The site on this target, an Rrf2 family transcriptional regulator from Planctomycetota, poses a problem of mixed chemistry. Acidic and basic side chains lie among small nonpolar groups and exposed backbone, and a binder has to accommodate them all on one surface.

Target sequence: MAIIKRETDYAVRALRKLAGADDFVSVSVLAEGEDVPAIFLRKIMQRLNRAGMVQSRQGPFGGYRLNVAPEDITLLDVVETVQGPLVMNECFVEPEVCRRTEFCPVRVRLAELQVELNARLAEVTLGEVFSAEPAGEGAAR

Starting nanobody (VHH): DVQLQESGGGLVQAGGSLRLSCAASGSFLDFYIVGWWRQAPGKEREFVARILRGQKPLFADSVKGRFTISIDSAENTLALQMNRLKPEDTAVYYCFAYQSNDYWGQGTQVTVSS

Modelled complex:
Amino acid sequence: MAIIKRETDYAVRALRKLAGADDFVSVSVLAEGEDVPAIFLRKIMQRLNRAGMVQSRQGPFGGYRLNVAPEDITLLDVVETVQGPLVMNECFVEPEVCRRTEFCPVRVRLAELQVELNARLAEVTLGEVFSAEPAGEGAAR
Amino acid sequence: DVQLQESGGGLVQAGGSLRLSCAASGSFLDFYIVGWWRQAPGKEREFVARILRGQKPLFADSVKGRFTISIDSAENTLALQMNRLKPEDTAVYYCFAYQSNDYWGQGTQVTVSS
Repeated sequence: MAIIKRETDYAVRALRKLAGADDFVSVSVLAEGEDVPAIFLRKIMQRLNRAGMVQSRQGPFGGYRLNVAPEDITLLDVVETVQGPLVMNECFVEPEVCRRTEFCPVRVRLAELQVELNARLAEVTLGEVFSAEPAGEGAAR
Repeated sequence: DVQLQESGGGLVQAGGSLRLSCAASGSFLDFYIVGWWRQAPGKEREFVARILRGQKPLFADSVKGRFTISIDSAENTLALQMNRLKPEDTAVYYCFAYQSNDYWGQGTQVTVSS
């Protein structure tokens, strides 16, 4: 089971396309080459808009555009915007999976790891993620 | 059912400062997203700044470095400190909160003269 859900992957890829664009990009264009229904991507873009990451514009030449530079958006921001609070273990979501209810040494250690994972994701910006891709910078080397 | 009320708007000269405040009928700490949007005449409402629960604030590029946003939990207010104001900052500023639904304030006018 992946900690980072598919909708977050789609969101990051959509944001990458917006970072490379000069104007508003339609949902249909954002969905090109992606194995995702446009209706589903539209809901993801609405969440990004609610969180201020993108601006929407209506009309035949409308779509989405970035409101902020990728270096100001963290990976944790995208995760929590699109899929909600990040959880590492089903014990945090479904208590009946863990029979130890009051004090569980494993649960305590996983909670500590959850804090560390979130902190590490908050240190990664989309600017760093996008600049690590070979299409732009790798080709220049 | 959540009521948001902005205050602190007004007329200011370019280069000046204003502090907007938003009061809520519920605790700001209970919302997943709180922030400020603005709308200038003839333009669509645009993002200014927001706080996502527990995260660093996010700012639109046009205001980054000039504006700051904070929650005063003791007063239960959301503040937007606006410094080095420009004529292009002239707009109606709306307080925004989200948990399961979107909640908007009535707006407060900010006018920056040259």

Residues are numbered sequentially along each chain, not by an antibody scheme. Every structure here is computed, and every effect on binding reflects a model's judgment of the interface, not a measurement. Each round makes one swap in the nanobody and compares it with the parent sequence, the best design up to that point.

What does Q55N, in CDR2, do to binding?

Prediction: A gain. Glutamine rests against target L76 and hydrogen-bonds to target E80. The shorter asparagine gives up L76 but keeps the bond, while binder R53 gains a salt bridge with E80 and packing against target P85. The benefit may therefore come from how the surrounding loop settles. Q55N joins the parent sequence.

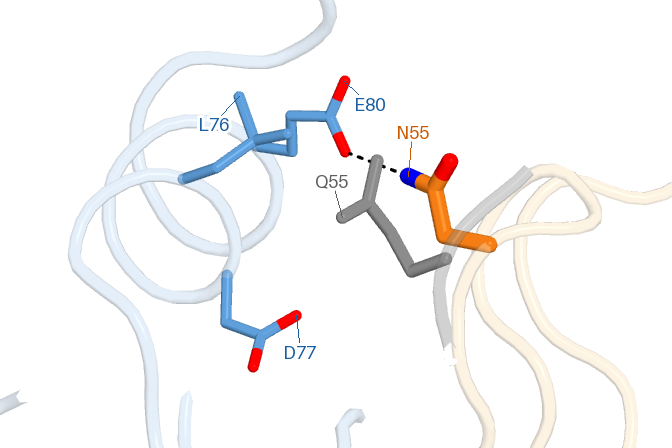
Q55N near target L76, D77 and E80, with the old side chain in gray, the new one in orange and target residues in blue. In every panel, a dashed line is a polar contact in that particular model; the text goes by what most predictions agree on, which may be fewer bonds.

How does D102M, in CDR3, fare?

Prediction: It scores far below the parent sequence. Aspartate forms a salt bridge with target R50, which neutral methionine cannot do. The model finds no reliable way to place the variant, suggesting that this charge pair helps anchor the nanobody. D102 stays.

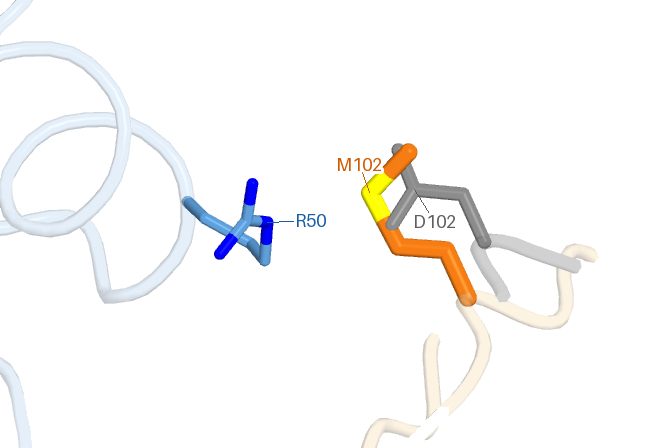
D102M beside target R50.

What follows from Y32P, in CDR1?

Prediction: Binding is reduced. Tyrosine hydrogen-bonds to the backbone of target E80 and lies against E80 and P85, whereas proline makes no consistent contact. Binder R53 also loses its salt bridge, and binder D61 its backbone hydrogen bond with target N67. Proline probably lacks the reach needed here, and the swap is dropped.

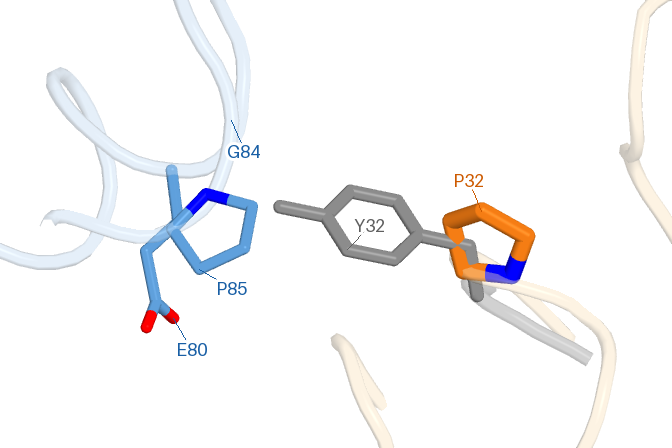
Y32P with target E80, G84 and P85.

And Y32F, at the same position?

Prediction: This variant underperforms in silico. Phenylalanine still touches target E80 and picks up T81, but the backbone hydrogen bond and the P85 contact disappear. Since neither replacement offers a hydroxyl, tyrosine's advantage plausibly lies in a ring tipped with a hydrogen-bond donor. Y32 is kept.

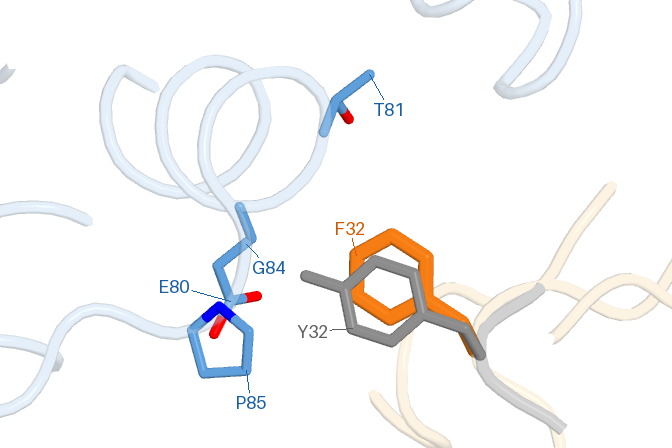
Y32F with target E80, T81, G84 and P85.

What is the effect of Y98K, in CDR3?

Prediction: A large loss. The tyrosine lies against target R50, and aromatic rings are good partners for arginine. Lysine removes the ring and brings a positive charge toward another, either of which could explain why the modelled complex becomes uncertain. The parent sequence stands.

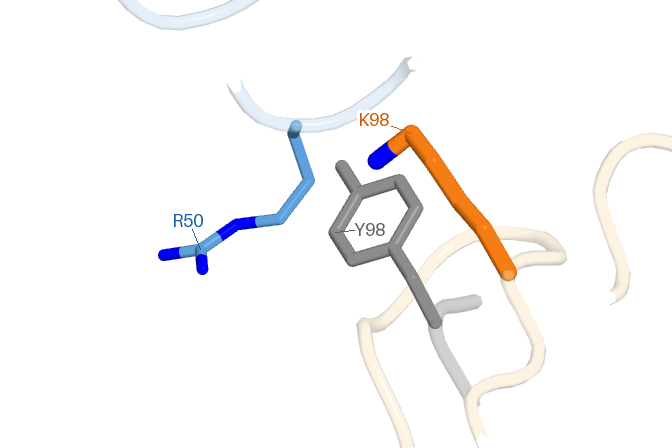
Y98K beside target R50.

How does I33M, in CDR1, compare?

Prediction: It is a much poorer predicted binder. Methionine touches target R50 and A51 just as isoleucine does, so the local contacts do not explain the drop. Elsewhere, binder L52 loses its packing on target E80 and R53 loses its salt bridge, hinting that position 33 influences how CDR2 sits. The swap is set aside.

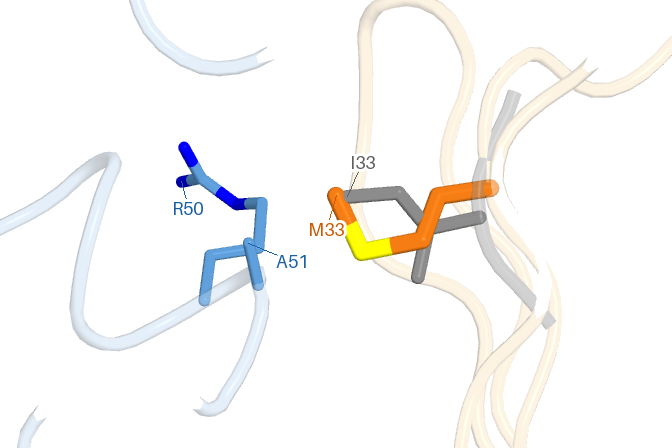
I33M against target R50 and A51.

What happens with I33P?

Prediction: Binding is sharply reduced. Where isoleucine fits against target R50 and A51, proline leaves the model without a dependable arrangement of the two proteins. Its ring restricts the backbone and reaches less far, which may spoil that fit. I33 remains.

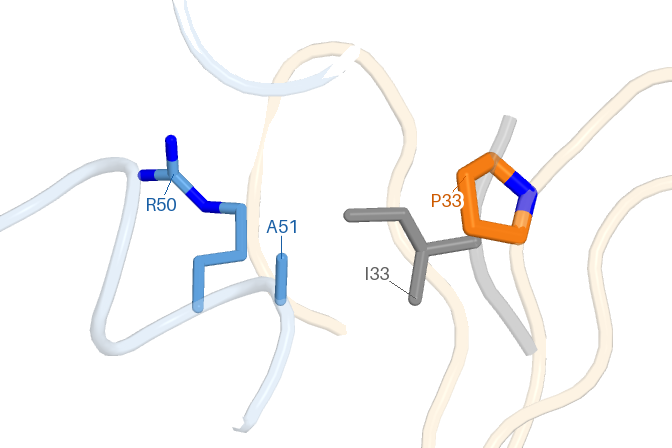
I33P, laid onto the earlier design's pose, with target R50 and A51.

Where does I33D rank?

Prediction: Far below the parent sequence. An acid near target R50 might seem attractive, but the variant cannot be placed with confidence. Isoleucine supplies nonpolar contact with both R50 and A51, and a charge is apparently no substitute. The swap is not kept.

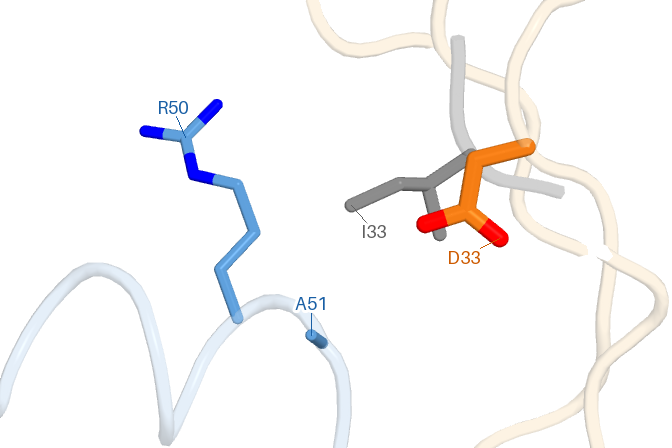
I33D with target R50 and A51.

What does L58W, in CDR2, bring?

Prediction: A large loss. Leucine nestles against target V68 and D72. With tryptophan there is no trustworthy model of the complex, perhaps because the broad, rigid side chain does not fit the same space. L58 is retained.

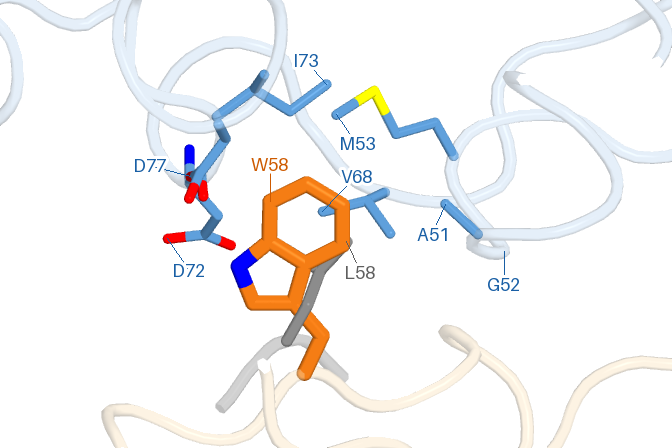
L58W among target residues including M53, V68, D72 and D77.

How about L58Y?

Prediction: It underperforms badly in silico. Leucine's contacts with target V68 and D72 again give way to an uncertain placement. Taken together, the tryptophan and tyrosine results suggest that this spot suits a modest aliphatic side chain better than a large ring. The parent sequence is unchanged.

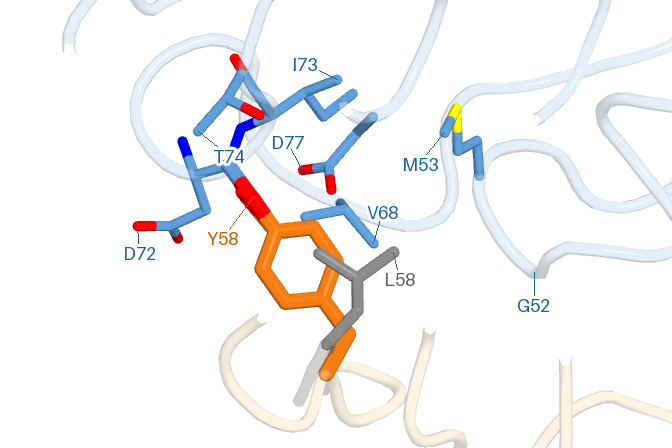
L58Y among target residues including M53, V68, D72 and D77.

What comes of I33F, in CDR1?

Prediction: A much poorer predicted binder. Phenylalanine keeps target A51 but loses target R50. Binder L52 no longer packs on target E80, and R53 loses both its salt bridge and its P85 contact. With methionine, proline, aspartate and phenylalanine all scoring far lower, the position seems to need isoleucine's compact, branched shape as well as its nonpolar character. I33 stays.

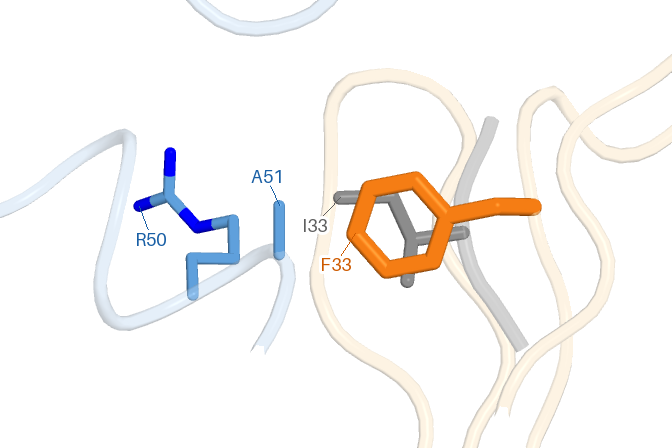
I33F against target R50 and A51.

How does R50Q, in the nanobody's own CDR2, turn out?

Prediction: Binding is reduced. Like the arginine, glutamine hydrogen-bonds to the backbone of target A51, while binder L58 trades target V68 for M53. The contacts offer no clear cause, though arginine's length or charge may help position this region. The binder keeps R50.

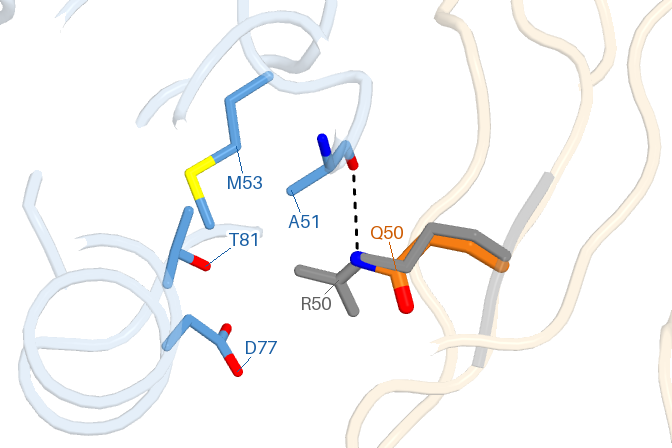
Binder R50Q with target A51, M53, D77 and T81.

What does F59V, in CDR2, do?

Prediction: It outperforms the parent sequence in silico. Both side chains only graze target V68, so the effect is probably indirect. Binder K56 gains packing against target L76 and a salt bridge with E80. Meanwhile N55 loses its hydrogen bond to E80, L52 its packing there, and binder K64 its packing on target D72. The new charge pair may outweigh these losses. F59V is carried forward alongside Q55N.

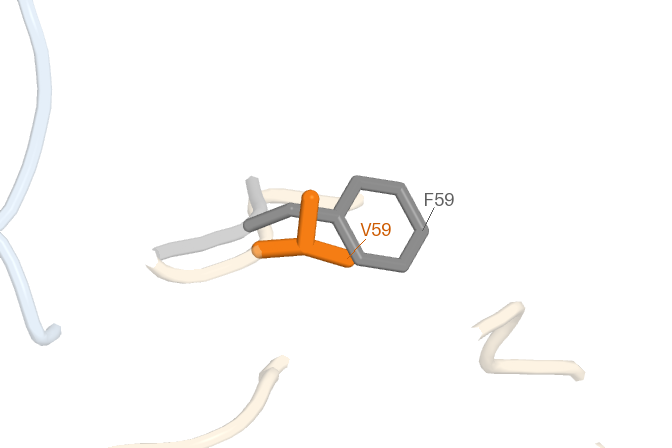
F59V, with no target residue close enough to be drawn.

What is the result of R53L, in CDR2?

Prediction: A loss. Leucine preserves arginine's packing against target E80 and P85 but cannot form the salt bridge. Binder Y32 adds packing and a backbone hydrogen bond at target G84, evidently without making up the difference. This points to the charge as an important part of what R53 offers, and it stays.

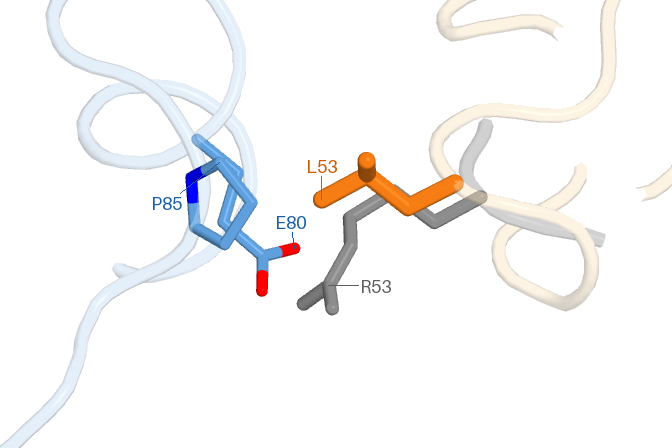
R53L with target E80 and P85.

How does L52A, also in CDR2, fare?

Prediction: It scores far below the parent sequence. Leucine only brushes target D77, E80 and T81, and alanine has no lasting contact. Binder Y32 and R53 stop packing on E80, and binder W37 leaves target R50. New contacts from binder E44, N55 and L58 to target Q58, D77 and M53, respectively, do not compensate. Leucine's bulk probably supports the surrounding interface, and the swap is discarded.

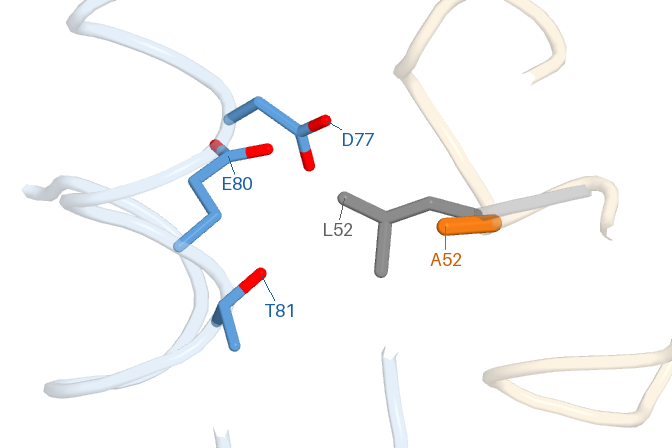
L52A near target D77, E80 and T81.

The best design overall carries Q55N and F59V. It is a better predicted binder than the starting nanobody, and its interface is modelled with confidence.

Final sequence: DVQLQESGGGLVQAGGSLRLSCAASGSFLDFYIVGWWRQAPGKEREFVARILRGNKPLVADSVKGRFTISIDSAENTLALQMNRLKPEDTAVYYCFAYQSNDYWGQGTQVTVSS

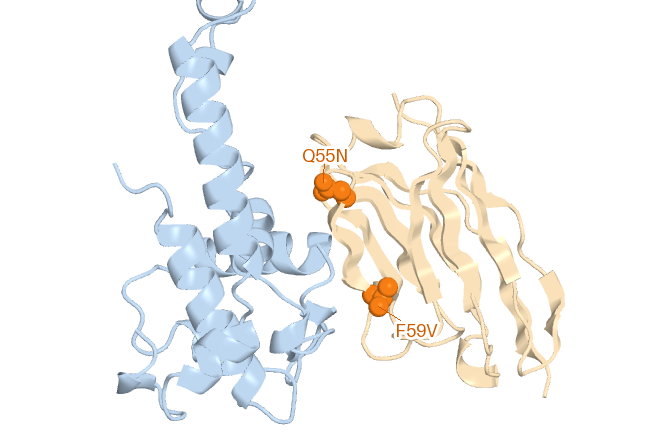
The whole final complex, with the target in pale blue, the binder in pale orange and the side chains changed by Q55N and F59V as orange spheres.

Around target R50 and A51, the predictions favor an acid at binder position 102, an aromatic ring at 98 and isoleucine at 33, accompanied by W37 and F96. Binder R50 bonds to the A51 backbone and scores above glutamine. Around target E80 and P85, they favor tyrosine with its hydroxyl at 32 and positive side chains at 53 and 56. Near target V68 and D72, leucine suits position 58. Framework residues F47, D61 and K64 add packing, backbone hydrogen bonds and a salt bridge along target N67 to D72, though none is tested by a swap.

The models argue against removing the charge at 102 or 53, putting lysine at 98, reshaping I33, placing large rings at 58 or trimming L52 to alanine. Smaller side chains are favored at 55 and 59, where each predicted gain coincides with a nearby basic residue pairing with target E80.